User: The target is a DUF1857 domain-containing protein.

Target sequence: MTVLSWTVPLRRPEDEATPAGLTREGVWRSMRHKAEAPAAFVPYIAECTVLESTDEGMVREIRYSAETRGGGSIRERVVYEPEHGRMTFLPDGDPDVTEIVNEVGEDGEGGFAFTLRGTLSRAADRKALSEPEFLPGISRLFAESLRTIVAATVEEHADAA

Starting minibinder sequence: MTIEEKGEIAESIVKEVAAPSNVDFPFRTEIPLSEDNPDTPVIYDLVYKGGKISISVSIEEVN

Folding the sequences together gives this model.
Amino acid sequence: MTVLSWTVPLRRPEDEATPAGLTREGVWRSMRHKAEAPAAFVPYIAECTVLESTDEGMVREIRYSAETRGGGSIRERVVYEPEHGRMTFLPDGDPDVTEIVNEVGEDGEGGFAFTLRGTLSRAADRKALSEPEFLPGISRLFAESLRTIVAATVEEHADAA
Amino acid sequence: MTIEEKGEIAESIVKEVAAPSNVDFPFRTEIPLSEDNPDTPVIYDLVYKGGKISISVSIEEVN
Repeated sequence: MTVLSWTVPLRRPEDEATPAGLTREGVWRSMRHKAEAPAAFVPYIAECTVLESTDEGMVREIRYSAETRGGGSIRERVVYEPEHGRMTFLPDGDPDVTEIVNEVGEDGEGGFAFTLRGTLSRAADRKALSEPEFLPGISRLFAESLRTIVAATVEEHADAA
Repeated sequence: MTIEEKGEIAESIVKEVAAPSNVDFPFRTEIPLSEDNPDTPVIYDLVYKGGKISISVSIEEVN
């Protein structure tokens, strides 16, 4: 089973400082904001429609940009576990991705770190072993999602005092 | 694909992902050992720091 797991600190790029006023609750709000309206953050997402929303999760439909995954659409169930700072994305019918987890944790220095973990399908295992461009290609999509949540979270807390 | 070739792919991904950043990236990639052993992962733990990548490789045995 192919798993990609990346952890980055939530710090300002200009000085590597934790934004003043950054809280776990604030990071969680930023995670929810991006999950509900990802087209404003993620360049490869053209549209997002929230079909269902509760305190326990949501169902959303994502349309990719024309240059990404053939411009197709996918439906995702999103599960919220705020007590663990965890959000799990379950794409319906994606041939390559079984789940994506977004998780906030403490960085051990009074700040926060954000983890993106992608678990791929058995079919994707074969691609990972035989196609040298497969993992780099899918990783760029995951990396862009990670960069945009980090940037959005830092920016949403830039004026906190 | 050999363990070394998978490691090179994991390293190139970390370089591409981490290169714009001034902070360390802890990076874990698990890739199946082979098509005949798809449930046995080769685990790559990578850290990007100061333009260099450190790689630790392990294989998790499945019983």

Model: The structures and outcomes here are all computed predictions, with no binding measurements behind them.

User: Does L33Y hurt binding?

Model: Yes, it hurts predicted binding badly. Leu33, in a binder loop, only grazes the target's Leu129. With tyrosine there, the binder cannot be placed reliably on the target. So faint a contact does not explain so large a loss, and Leu33 stays.

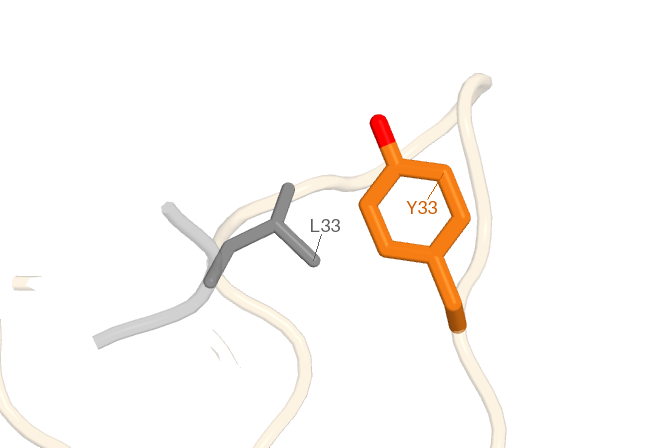
L33Y laid onto the starting design's pose, with the old side chain gray and the new one orange; target residues, blue in close-ups, are too distant to appear. Throughout, dashed lines are the polar contacts of just the one model drawn; the text follows the consensus of the predictions, so the two can differ.

User: Does T29L give the target a stronger partner?

Model: Yes, a far stronger one by prediction. Thr29, on the binder's first strand, rests against the target's Leu4. Leucine reaches the target's helical Leu135, while binder Phe27 picks up Leu4 and binder Phe25 picks up the target's Trp6. A larger, nonpolar side chain probably suits this greasy space between strand and helix. This variant becomes the parent sequence, on which further substitutions are made.

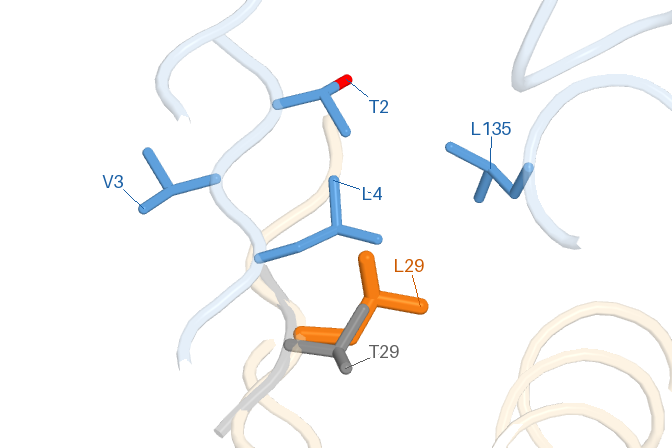
T29L with target residues Thr2, Val3, Leu4 and Leu135.

User: What would you expect from F27H?

Model: Expect much weaker binding. Phe27, on the same binder strand, lies across the target's Leu4, Ser5 and Trp6, whereas histidine retains only Trp6. Its smaller, more polar ring seems a poor match for this largely hydrophobic patch. Phe27 stays.

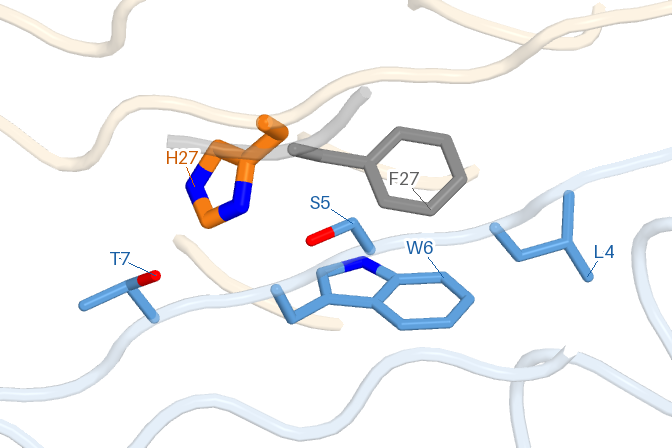
F27H with target residues Leu4, Ser5, Trp6 and Thr7.

User: Would ordering F27L give me a better binder?

Model: No, a worse one is predicted. Leucine also holds on to the target's Trp6 but loses Leu4 and Ser5. This suggests that being hydrophobic is not enough without the breadth of the phenyl ring. The parent sequence stands.

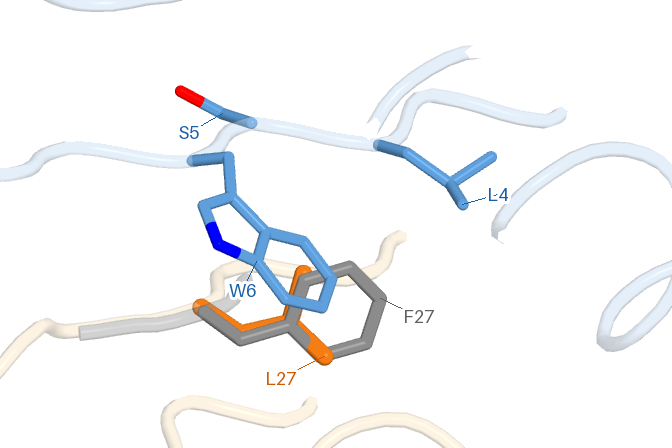
F27L with target residues Leu4, Ser5 and Trp6.

User: What's I31M likely to do to binding?

Model: Likely nothing, according to the prediction. Ile31, further along the binder strand, sits against Ala128 and Leu129 in a target helix. Methionine keeps both and adds the target's Leu135, but the extra contact brings no clear benefit, so Ile31 remains.

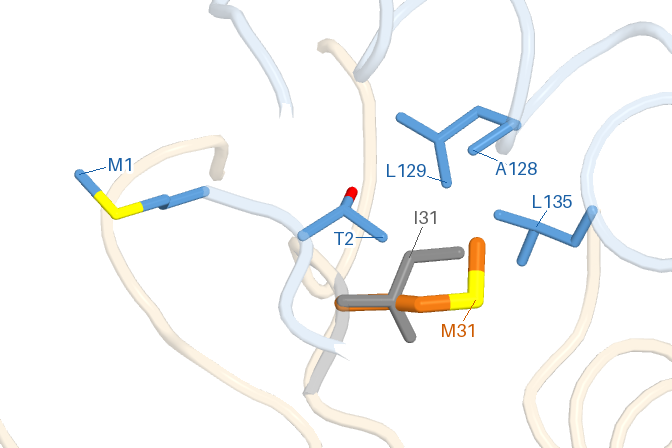
I31M with target residues Met1, Thr2, Ala128, Leu129 and Leu135.

User: Does P20K hurt binding?

Model: No, it is predicted to help. Pro20, in the binder's first helix, has no lasting contact with the target. Lysine lands near the target's Arg147, another positive charge, so that pairing does not explain the gain. Removing a proline, which lacks the backbone NH for helical hydrogen bonding, may steady the helix. P20K joins the parent sequence.

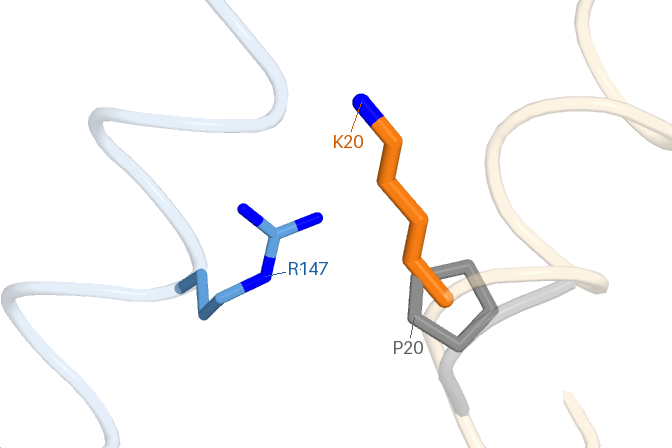
P20K with target residue Arg147.

User: Does F27M make a stronger partner than the parent sequence?

Model: No, it is modelled as a weaker one. Methionine touches the target's Trp6 but gives up phenylalanine's contacts with Leu4 and Ser5, and binder Ile9 loses the target's Leu135. A flexible chain apparently covers this strand less well than a flat ring. Phe27 is kept.

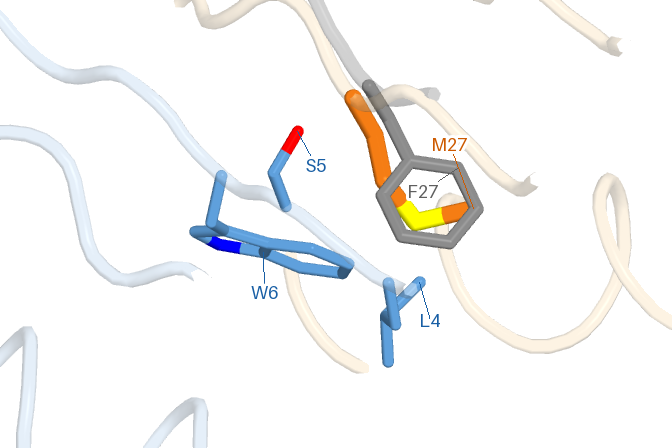
F27M with target residues Leu4, Ser5 and Trp6.

User: What should I expect if the binder carries D39N?

Model: Expect roughly unchanged binding. Asp39, in a binder loop, forms a salt bridge with the target's Arg122 in the starting design, but has no consistent contact in the current parent sequence. Neither does asparagine, so the charge seems to matter little. Asp39 stays.

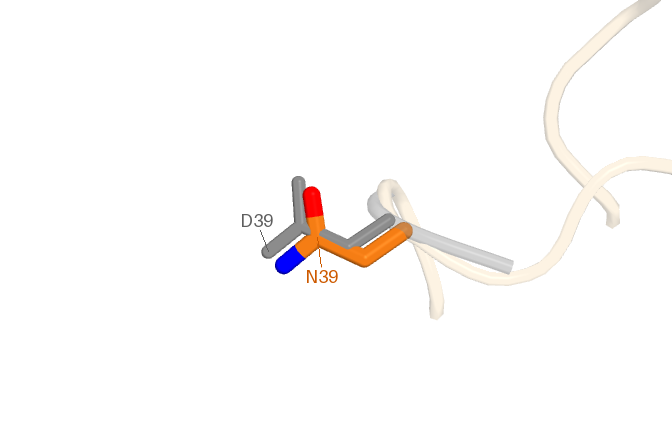
D39N, with no target residue near enough to be drawn.

User: Would I9L give me a better binder than I have now?

Model: No, the prediction is a worse binder. Ile9, in the binder's first helix, nestles against the target's Pro132, Leu135 and Pro136. Leucine loses Pro132, and binder Lys6 comes away from the target's Leu129. Since leucine and isoleucine are the same size, the position of the branch probably matters. Ile9 is retained.

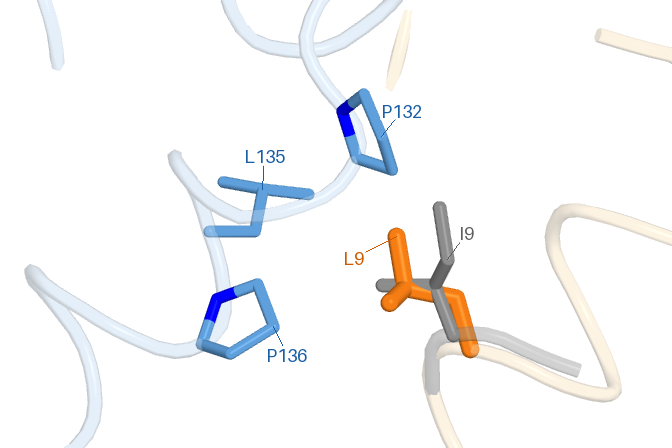
I9L with target residues Pro132, Leu135 and Pro136.

User: What's I13F likely to do?

Model: It is expected to diminish binding sharply. Ile13, a turn further along the binder helix, fits against the target's Leu135, Pro136 and Ser139. Phenylalanine keeps Ser139 and reaches the target's Trp6, but leaves Leu135 and Pro136, and binder Ile9 also loses Leu135. The ring may be too bulky to let the helices sit together. Ile13 stays.

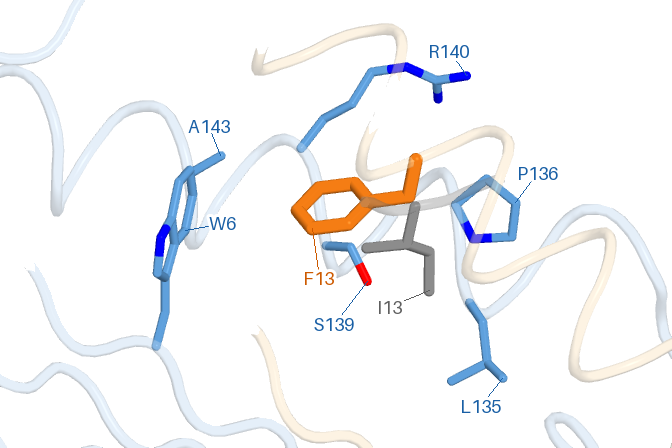
I13F with target residues Trp6, Leu135, Pro136, Ser139, Arg140 and Ala143.

User: Does F27N hurt binding?

Model: Yes, predicted binding falls steeply. Of the target's Leu4, Ser5 and Trp6, asparagine contacts only Trp6. Nearby, binder Phe25 loses Trp6 and binder Leu29 loses the target's Leu135. As with histidine, placing a polar group here probably adds to the cost of lost packing. The parent sequence is unchanged.

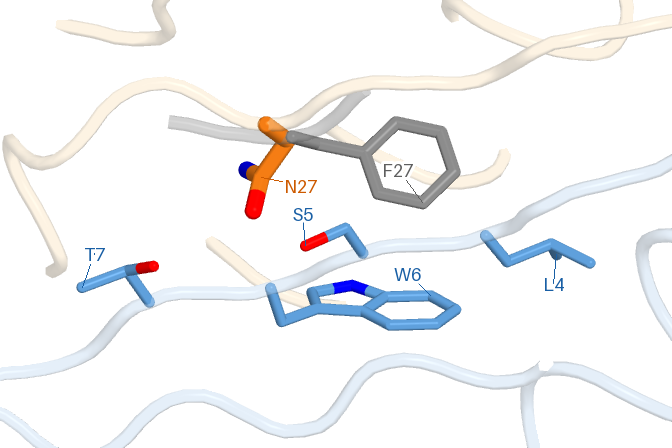
F27N with target residues Leu4, Ser5, Trp6 and Thr7.

User: Does the target get a stronger partner with V17F?

Model: Yes, a stronger partner is predicted. Val17, in the binder's first helix, only brushes the target's Trp6 and Ala143. Phenylalanine settles against both and extends to the target's Val8, Leu146 and Arg147, while binder Ile13 gains Trp6. The ring appears to fill a hollow between the target's strand and helix that valine leaves open. V17F enters the parent sequence.

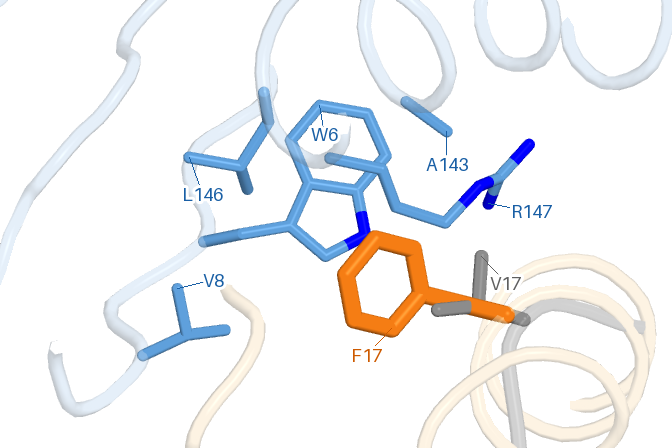
V17F with target residues Trp6, Val8, Ala143, Leu146 and Arg147.

User: What would you expect with K6I?

Model: Expect about the same binding. Lys6, early in the binder helix, just skims the target's Leu129, and isoleucine does no more. Binder Met1 gains a backbone hydrogen bond with Leu129 while binder Ile9 loses the target's Leu135, with no evident net effect. Lys6 remains.

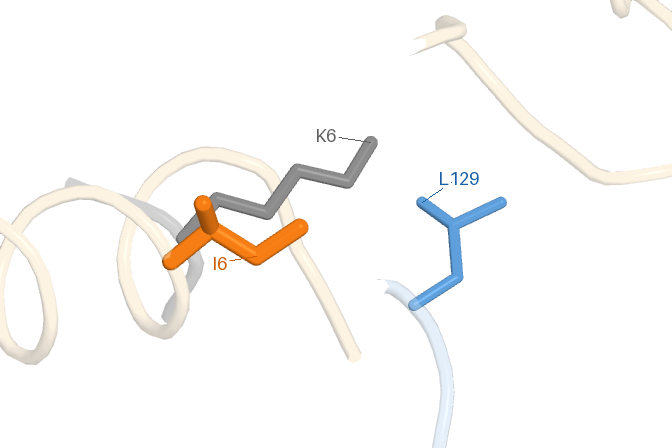
K6I with target residue Leu129.

User: Would ordering P26K get me a better binder?

Model: No, an equivalent one by prediction. Pro26, on the binder strand, leans on the target's Thr7 and shares a backbone hydrogen bond with it. Lysine loses the packing but keeps the bond, which suggests that the backbone matters more than the side chain here. Pro26 stays.

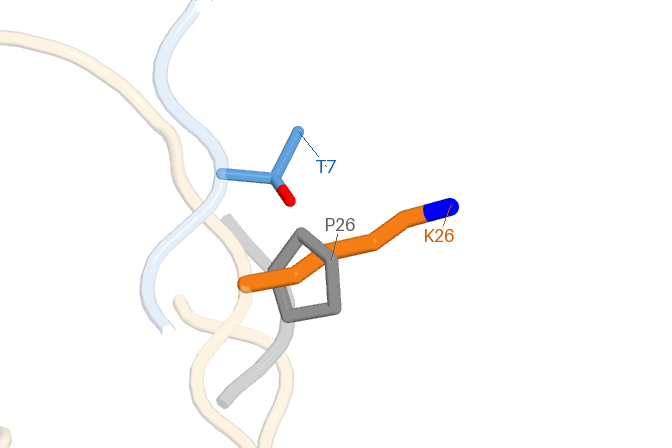
P26K with target residue Thr7.

User: What's K6H likely to do to binding?

Model: Likely nothing, as modelled. Where binder Lys6 hardly reaches the target's Leu129, histidine rests on it and hydrogen-bonds to the backbone of the target's Ala128. Binder Met1 and Ile31 lose their packing on Leu129 and Ala128 respectively, which may offset the gain. The substitution is not carried forward.

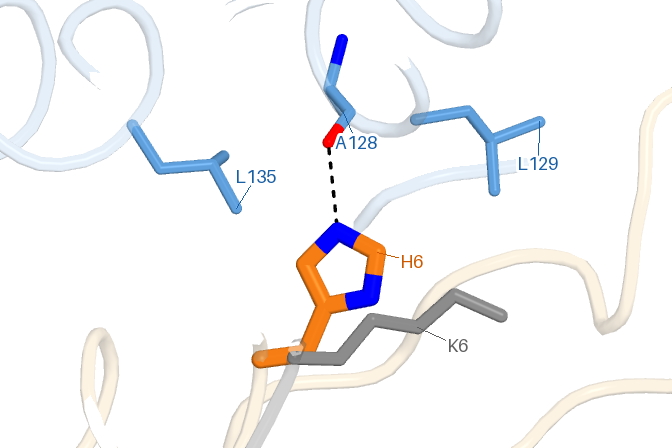
K6H with target residues Ala128, Leu129 and Leu135.

User: Does F27A hurt binding?

Model: Yes, it weakens predicted binding. Alanine still touches the target's Trp6 but not Leu4 or Ser5, and binder Ile9 and Leu29 both lose the target's Leu135. A methyl group presumably leaves much of the ring's space empty. Phe27 is kept.

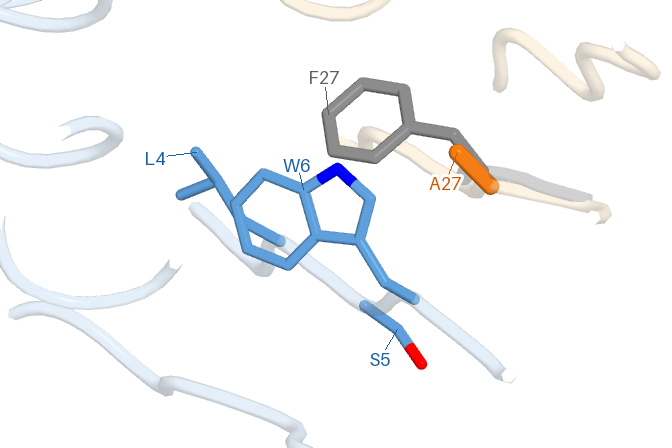
F27A with target residues Leu4, Ser5 and Trp6.

User: Which variant is best overall?

Model: T29L+P20K+V17F, which is predicted to bind far better than the starting design and has a confidently modelled interface.

Its sequence: MTIEEKGEIAESIVKEFAAKSNVDFPFRLEIPLSEDNPDTPVIYDLVYKGGKISISVSIEEVN

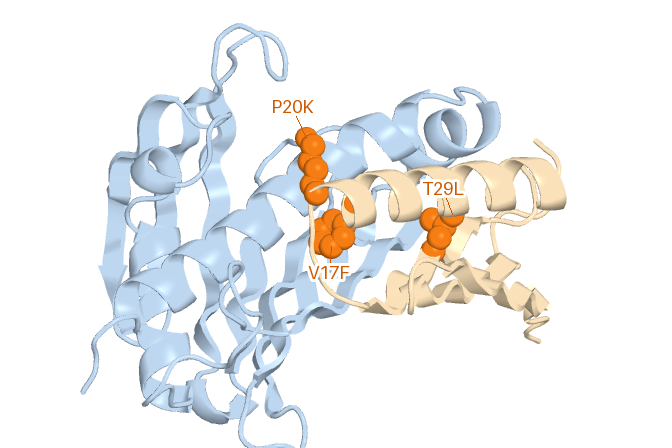
The whole final complex, with the target pale blue, the binder pale orange and the side chains of T29L+P20K+V17F as orange spheres.

User: What does this target want from a binder?

Model: The predictions favor a strand that pairs with the target's own, beside a helix carrying well-fitted hydrophobic side chains. Binder Pro26, Arg28 and Glu30 make backbone hydrogen bonds with the target's Thr7, Ser5 and Val3. On that binder strand, position 29 does better with leucine than threonine, and position 27 does best with phenylalanine. Leucine, methionine and alanine all fall short at 27, and polar histidine and asparagine fall much further.

On the binder helix, the predictions favor isoleucine at 9 and 13, against the target's Leu135 and Pro136, and phenylalanine at 17, between the target's Trp6 and Leu146. Lysine is preferred to proline at binder position 20, and binder Glu16 forms a salt bridge with the target's Arg140, though no variant tests its worth.

Binder positions 6, 26, 31 and 39 tolerate the substitutions tried without gaining from them. The changes to avoid, by these predictions, are replacing Phe27 and placing leucine at 9, phenylalanine at 13 or tyrosine at 33.